Engineer: The target is a bAvd-like domain-containing protein from the Parcubacteria group: MPVLDKAKTSYKNWLSVHRNIERTARFGLGLKVDNLFLDLLELLRKAVFTPIDKKVLVLQLVSDKIDVLRFFIQILWESKLISNNQYILLETDINEIGRSVGGWKKGLISKTSAFKTEERKQ

The starting design is a 78-residue minibinder: SSKELIEILLQMLLAEYQKLQQQYDFYTETRKRIDDDDDDDDDNDDLRARIDKNQDQIEKQKRELQEIIKALQKEKKQ

This is the structural model for those sequences.
């Protein structure tokens, strides 16, 4: 749940940035970023309810979505469509989500039979 | 099948490691653009500091992944 809460907060921050983007870009690249954010939220929610043996796969899809989202936010910034402060806000959020997803994947991998077998040899 | 599971997990972690490397490289290119682009109008020190911090965090994540990858590789050989 903590990573989903981070993602919800990040989406609220995105909404505040999105409404201030110039009209042409707001309905172009801005919409693309908005859809990627919503996709990220859906995948994270799906990961919560996915059985443990398939959860890492869904989290990999989450990681892929984060990469695409970061790429388009970088384009917004490089094109001067968002400010340095707006970019720092969003980029910080996305990195925190990425770290949390990475930690979640590592935690699940640590719980696999392979690691349990190593622990029980002692 | 334990060895098959280990192999699947290794492939996923190696792919994640490669994605972190690509992210790191993008920050390196971004810093170059900031350094090249502009000398006068920027108080880009905050951006440079943010990029450096993010690259440091990526290096930490890569190191943590390498430790798990190494452990799984050792288990696969056993």
């Amino acid at each position: 749940m903590p990573v989903l809460d981070k993602a919800k907060t990040s989406y609220k921050n995105w909404l505040s940035v999105h409404r201030n983007i110039e009209r042409t870009a707001r309905f172009g690249l801005g919409l693309k970023v908005d859809n990627l954010f919503l996709d990220l939220l859906e995948l994270l929610r799906k990961a919560v309810f996915t059985p443990i043996d398939k959860k890492v796969l869904v989290l990999q899809l989450v990681s892929d979505k984060i990469d695409v989202l970061r790429f388009f936010i970088q384009i917004l910034w490089e094109s001067k469509l968002i400010s340095n402060n707006q970019y720092i806000l969003l980029e910080t959020d996305i990195n925190e989500i990425g770290r949390s997803v990475g930690g979640w994947k590592k935690g699940l991998i640590s719980k696999t039979s392979a690691f349990k077998t190593e622990e029980r040899k002692q | 099948s334990s060895k098959e599971l280990i192999e699947i997990l290794l492939q996923m972690l190696l792919a994640e490691y490669q994605k972190l490397q690509q992210q790191y490289d993008f920050y390196t290119e971004t810093r170059k653009r900031i350094d090249d682009d502009d000398d006068d109008d920027d108080d880009n020190d905050d951006l440079r500091a943010r990029i450096d911090k993010n690259q440091d965090q990526i290096e930490k994540q890569k190191r943590e992944l390498q430790e798990i990858i190494k452990a799984l590789q050792k288990e696969k050989k056993q």

How does it sit?

Analyst: Every structure and outcome here is computed, and none comes from an experiment. Two binder helices lie against a mostly helical surface. On the first, L9 and L13 rest on target I109, M12 meets target V56 and Q60, and E16 and K19 form salt bridges with target K105 and D64. Farther along, F26 touches target Q74 and T30 touches target W77. The second helix runs back, placing L47 by target I88, N54 by target N95 and I68 by target K106.

Engineer: Call the running best the parent. What do Q23S, T30V, L47M and E64V do together?

Analyst: The candidate is level with the parent by the score, so the parent stays. Binder S23 loses a hydrogen bond to target R70, and V64 a salt bridge to target K106. V30 adds packing on target Y87, while M47 leaves target W77 and Y87 and reaches N85. Gains and losses may cancel.

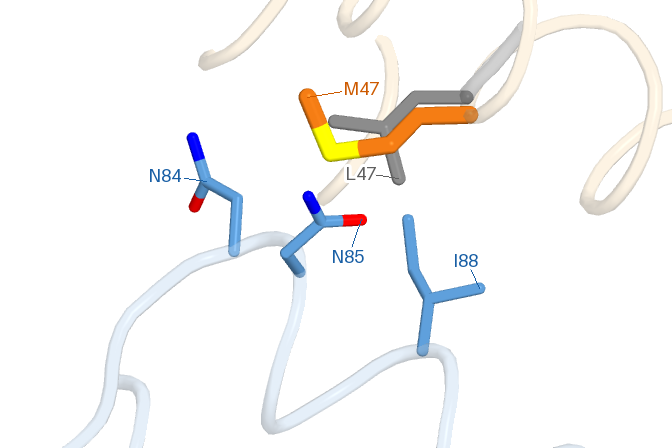
L47M, with the old binder laid onto the new pose, shows the old side chain in gray, the new in orange and target N84, N85 and I88 in blue. Throughout, dashed lines are the polar contacts of just the one model drawn; the text goes by what most predictions agree on, which may be fewer bonds.

Engineer: And L47N alone?

Analyst: It is superior by the score and becomes the parent. Leucine lies against target W77, N84, Y87 and I88; asparagine keeps I88 and hydrogen-bonds to target N85. A short amide seems to suit this partly polar patch.

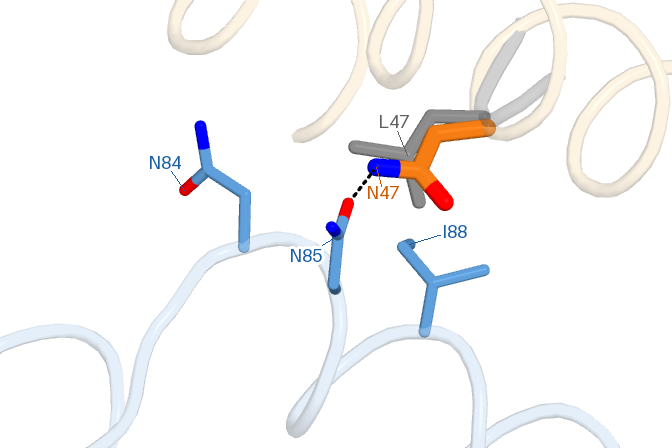
L47N is shown by target N84, N85 and I88, with the old binder overlaid on the new pose.

Engineer: What about K19Y?

Analyst: By the score it is inferior, and it is dropped. Lysine's salt bridges to target D64 and D67 vanish, the binder shifts, and tyrosine lands on target R70 and G98. The charge pairing may help hold this parent in place.

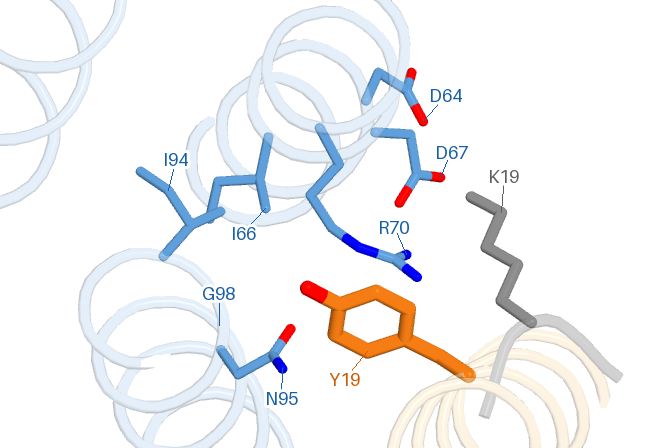
K19Y is shown with target D64, D67, R70 and G98.

Engineer: M12F?

Analyst: Far inferior by the score. Methionine fits against target V56 and Q60, but with phenylalanine the binder has no reliable placement, so contacts cannot explain the loss.

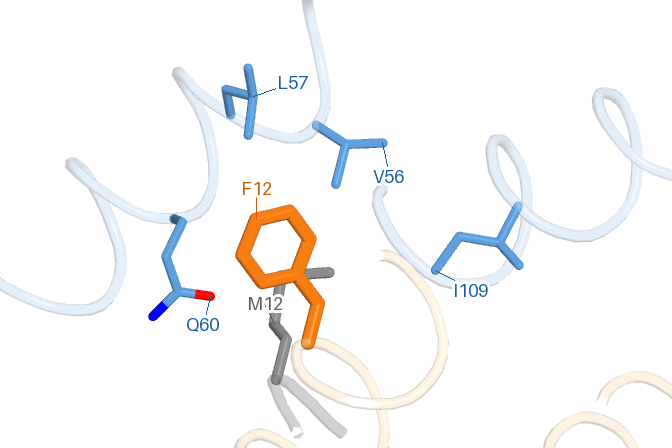
M12F appears beside target V56, L57, Q60 and I109.

Engineer: How does Q57F fare, on the second helix?

Analyst: It too is far inferior by the score. Glutamine lies against target R99, and the candidate cannot be placed with confidence. A bulky nonpolar ring may be unsuited to that polar spot.

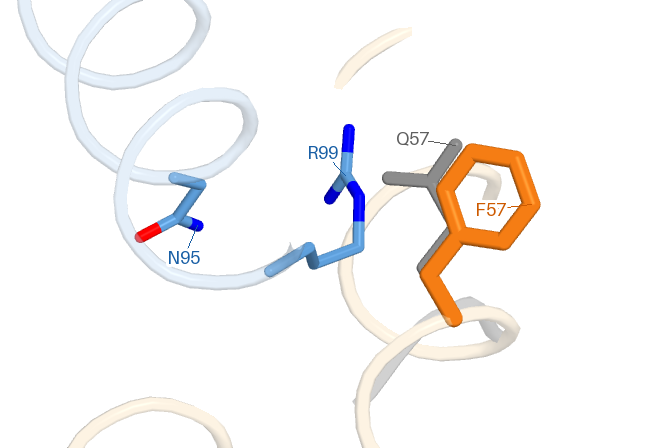
Q57F is drawn with target N95 and R99.

Engineer: What of L13Y, Y27M and N54F?

Analyst: That candidate is inferior by the score. Binder Y13 only grazes target I109, where leucine packs. M27 and F54 make packing contacts but give up hydrogen bonds to target E91 and T92, respectively. Any of these could be responsible.

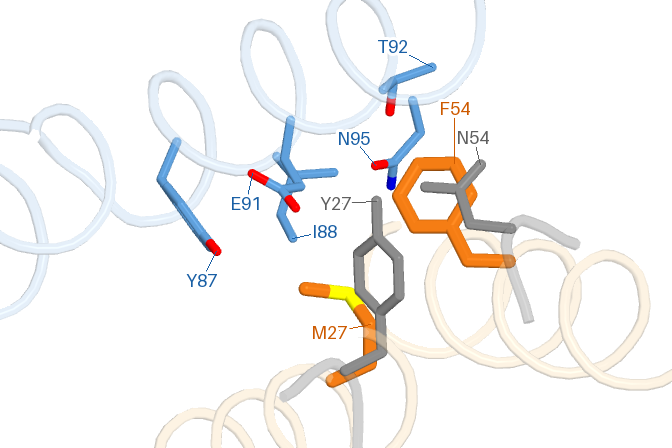
Y27M and N54F are shown with target Y87, E91, T92 and N95.

Engineer: And K19E, F26M, T30N and I58M?

Analyst: The set is far inferior by the score, with no dependable pose. Binder E19 would face the target's acidic D64 and D67, while M26 and N30 replace residues packed against target W77 and Y87. The original I58 hardly reaches target N95. Repulsion and lost packing are both plausible.

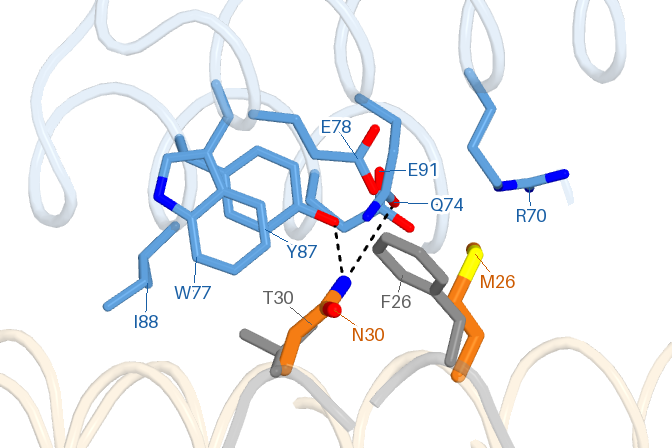
F26M and T30N appear with target Q74, W77, E78 and Y87.

Engineer: What happens with L9Y, A15K and D37E?

Analyst: The candidate is superior by the score, and all three carry forward. The larger Y9 spans target V56 as well as I109. In the binder's loop, the longer E37 turns a glancing contact with target N84 into a hydrogen bond. K15 just brushes target D64. The credit cannot be divided.

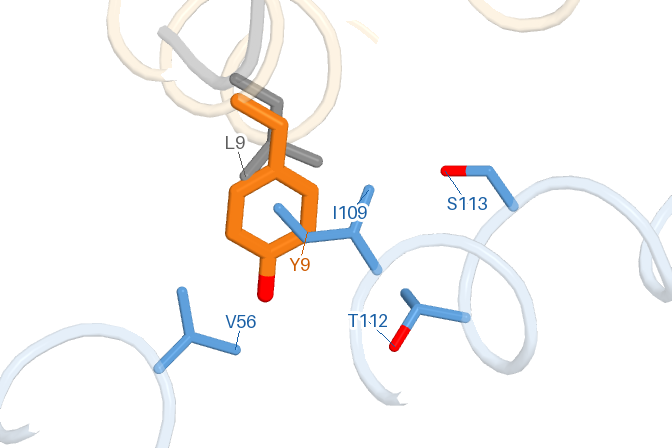
L9Y is shown among target V56, I109, T112 and S113.

Engineer: N47Q?

Analyst: Inferior by the score, so asparagine stays. Glutamine rests on target N84 and I88 but loses the hydrogen bond to N85, suggesting that one extra carbon misplaces the amide.

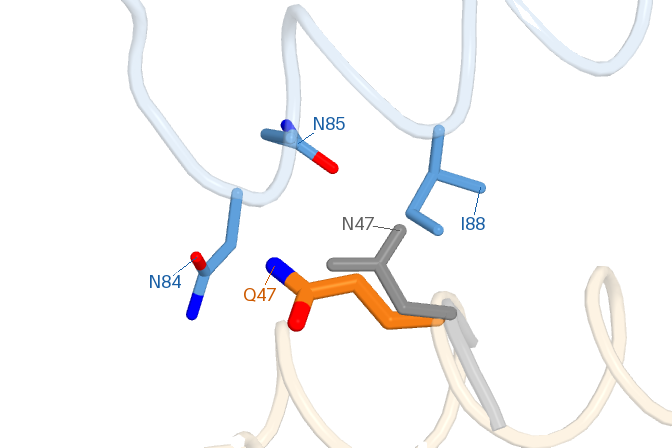
N47Q is drawn with target N84, N85 and I88.

Engineer: How about Q23A, E37D and E75D?

Analyst: Together they are inferior by the score. Binder A23 gives up packing on target R70, and D37 no longer bonds to target N84. The binder's K19 also loses its bridge to target D64. New hydrogen bonds, including one from D75 to target S113, apparently do not compensate.

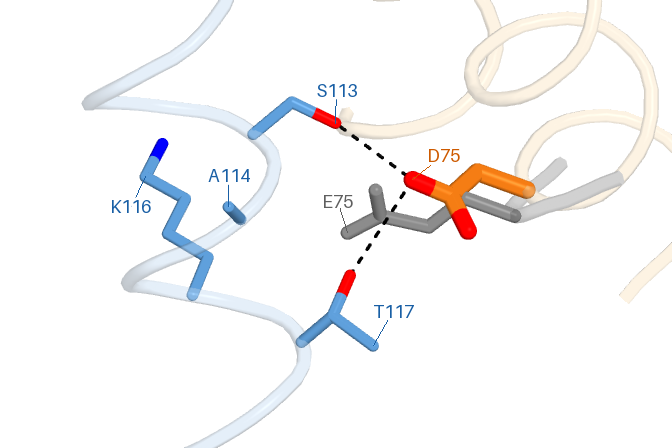
E75D appears beside target S113, A114, K116 and T117.

Engineer: What does N54L do?

Analyst: It is superior by the score and is kept. A hydrogen bond to target T92 gives way to packing on target N95, while binder Q23 and N44 gain hydrogen bonds to target R70 and N84. Leucine may help the wider interface settle.

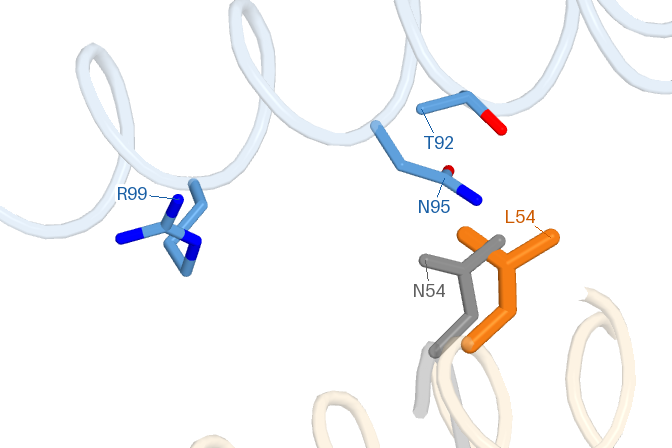
N54L is shown with target T92, N95 and R99.

Engineer: And K19Y on this parent?

Analyst: Now it is about even by the score, and is not adopted. Tyrosine replaces the salt bridges with packing on target S63, D64 and D67 and a hydrogen bond to D64. Binder K15, absent earlier, bridges to D64 and may take over the charge pairing.

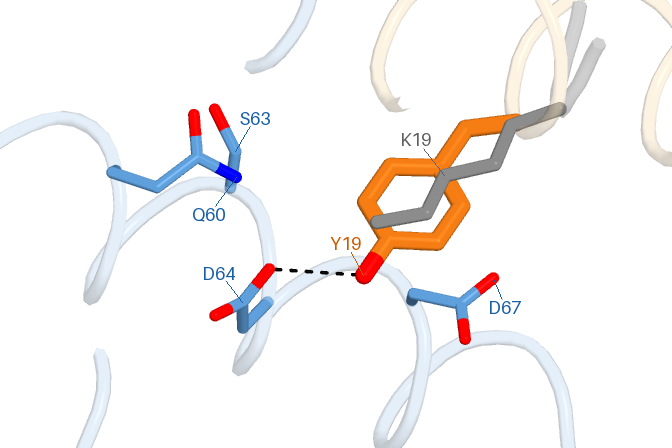
K19Y is drawn with target Q60, S63, D64 and D67.

Engineer: What about M12F here?

Analyst: It roughly ties by the score, leaving the parent in place. The ring keeps methionine's contacts with target V56 and Q60 and adds L57. The intervening changes seem to make a once damaging substitution tolerable.

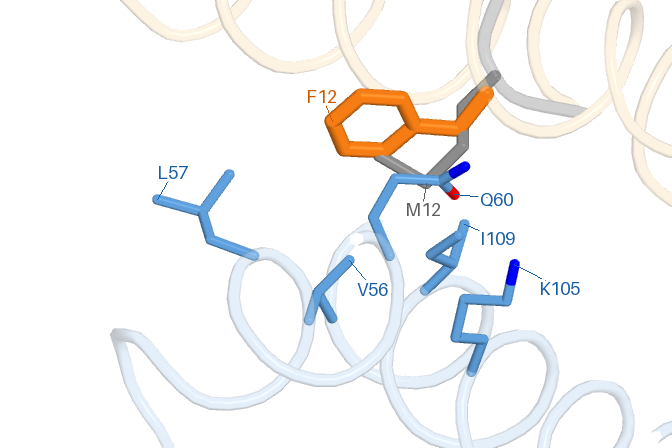
M12F is shown among target V56, L57, Q60, K105 and I109.

Engineer: Suppose M12F and K19Y come with T30V and Q57S?

Analyst: That combination is superior by the score and becomes the parent. Binder F12 again reaches target L57, and Y19 bonds to target D64. V30 offers target W77 and Y87 a nonpolar surface in place of threonine's hydroxyl. S57 hydrogen-bonds to target N95, where the parent's glutamine has no stable contact. Neither aromatic change helps alone, so the gain may lie in the other two or in the combination.

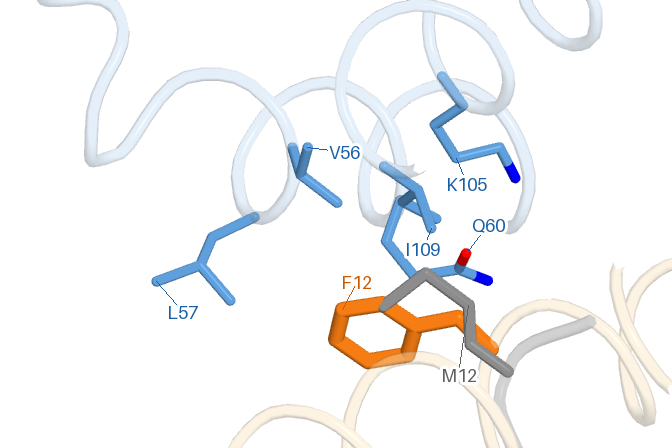
This candidate's M12F appears with target V56, L57 and Q60.

Engineer: What of F12N, L13K, F26V and K60D?

Analyst: By the score they are far inferior. The binder shifts, N12 and K13 lose the hydrophobic patch around target V56, L57 and I109, and the smaller V26 loses target W77 and E78. D60 removes a like charge near target R99, but lost packing probably outweighs that.

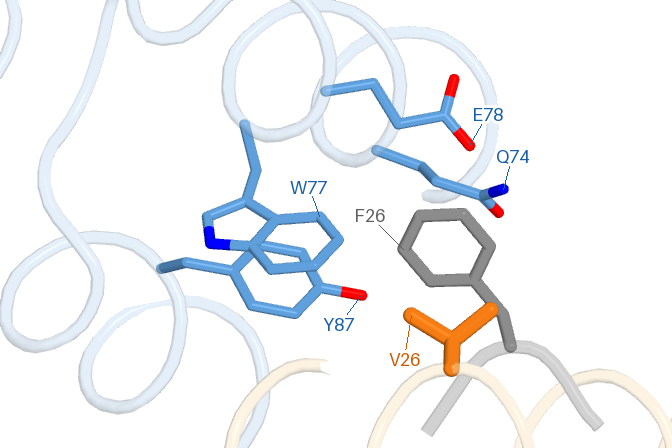
F26V is shown with target Q74, W77, E78 and Y87.

Engineer: And K15R, E16Q, A71S and K74R?

Analyst: The candidate is comparable by the score, so nothing carries forward. Binder R15 preserves the bridge to target D64, while neutral Q16 loses the one to target K105, which may be dispensable. Binder positions 71 and 74 make no lasting contact before or after.

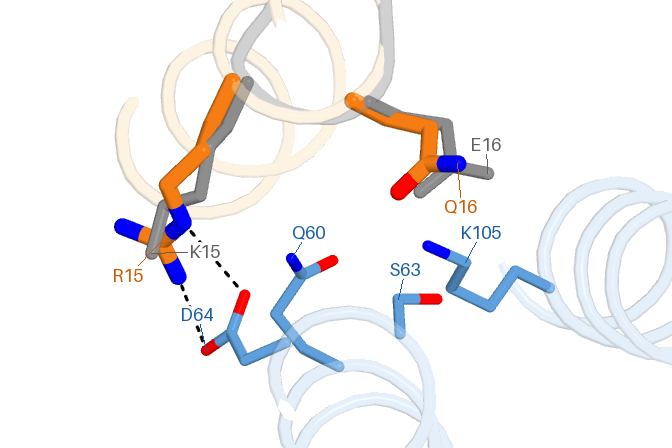
K15R and E16Q are drawn with target Q60, S63, D64 and K105.

Engineer: How do S2Y, E16D, Y27L and D43E fare?

Analyst: They are superior by the score, and all are kept. Binder Y2 and E43 reach target K116 and N85 from previously unengaged positions. D16 retains the bridge to target K105 and bonds to target Q60, though it nears the like-charged D64. L27 largely withdraws from target Y87 and E91, losing a hydrogen bond. The added contacts may outweigh these costs, but no change is isolated.

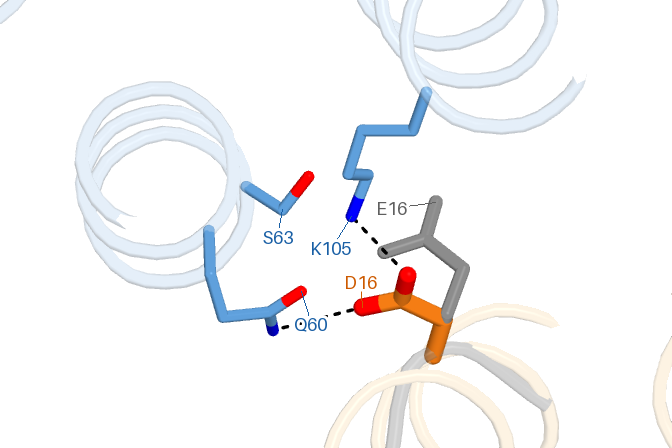
E16D appears beside target Q60, S63 and K105.

Engineer: What about F26L, R50Y, S57N and I68T?

Analyst: That candidate is far inferior by the score. The binder moves, and L26 leaves target Q74, W77 and E78 to lie on Y87 and E91. N57 loses the bond to target N95, and T68 the packing on target K106. Y50 stays on target I88, as arginine does. Several losses could contribute.

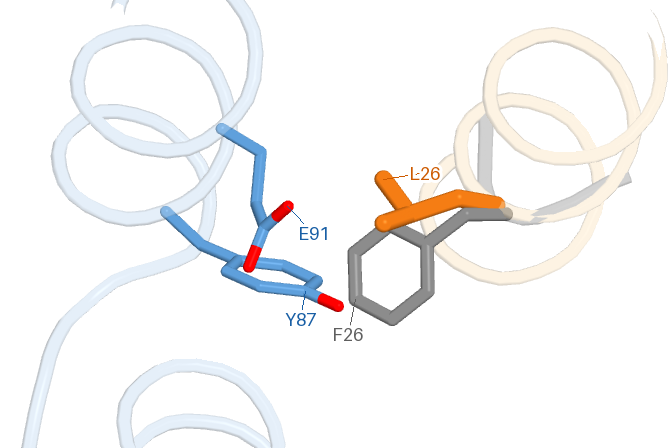
F26L is shown by target Y87 and E91, with the old binder overlaid on the new pose.

Engineer: Which design is best overall?

Analyst: The one carrying S2Y, L9Y, M12F, A15K, E16D, K19Y, Y27L, T30V, D37E, D43E, L47N, N54L and Q57S. It is far superior to the start by the score, with a confidently predicted interface. Its sequence is: SYKELIEIYLQFLLKDYQYLQQQYDFLTEVRKRIDDEDDDDDENDDNRARIDKLQDSIEKQKRELQEIIKALQKEKKQ

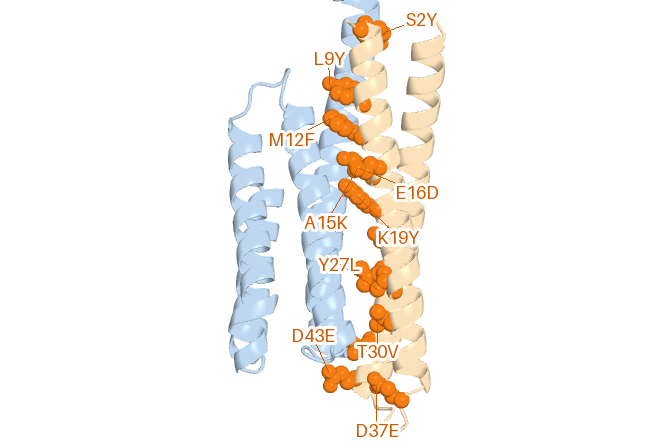
The final complex shows the target in pale blue, the binder in pale orange and side chains that differ from the start as orange spheres.

Engineer: So what does this target want from a binder?

Analyst: The predictions favor hydrophobic or aromatic side chains at binder positions 9, 12 and 13, over target V56, L57 and I109. They also favor F26 and V30 against target W77 and Y87. Every candidate replacing F26 is far inferior, although each has other changes too. The target's acidic D64 and D67 appear to suit a nearby positive charge, either binder K19 or a basic residue at 15 alongside Y19.

On the second helix, single changes support asparagine at 47, near target N85 and I88, and leucine at 54, against target N95. Grouped changes suggest serine at 57 and, in the loop, glutamate at 37, bonding to target N95 and N84.

The predictions disfavor phenylalanine at 57, a longer amide at 47 and sets that strip either hydrophobic patch. Aromatics at 12 and 19 depend on context: they are harmful in an early parent and accommodated in a later one.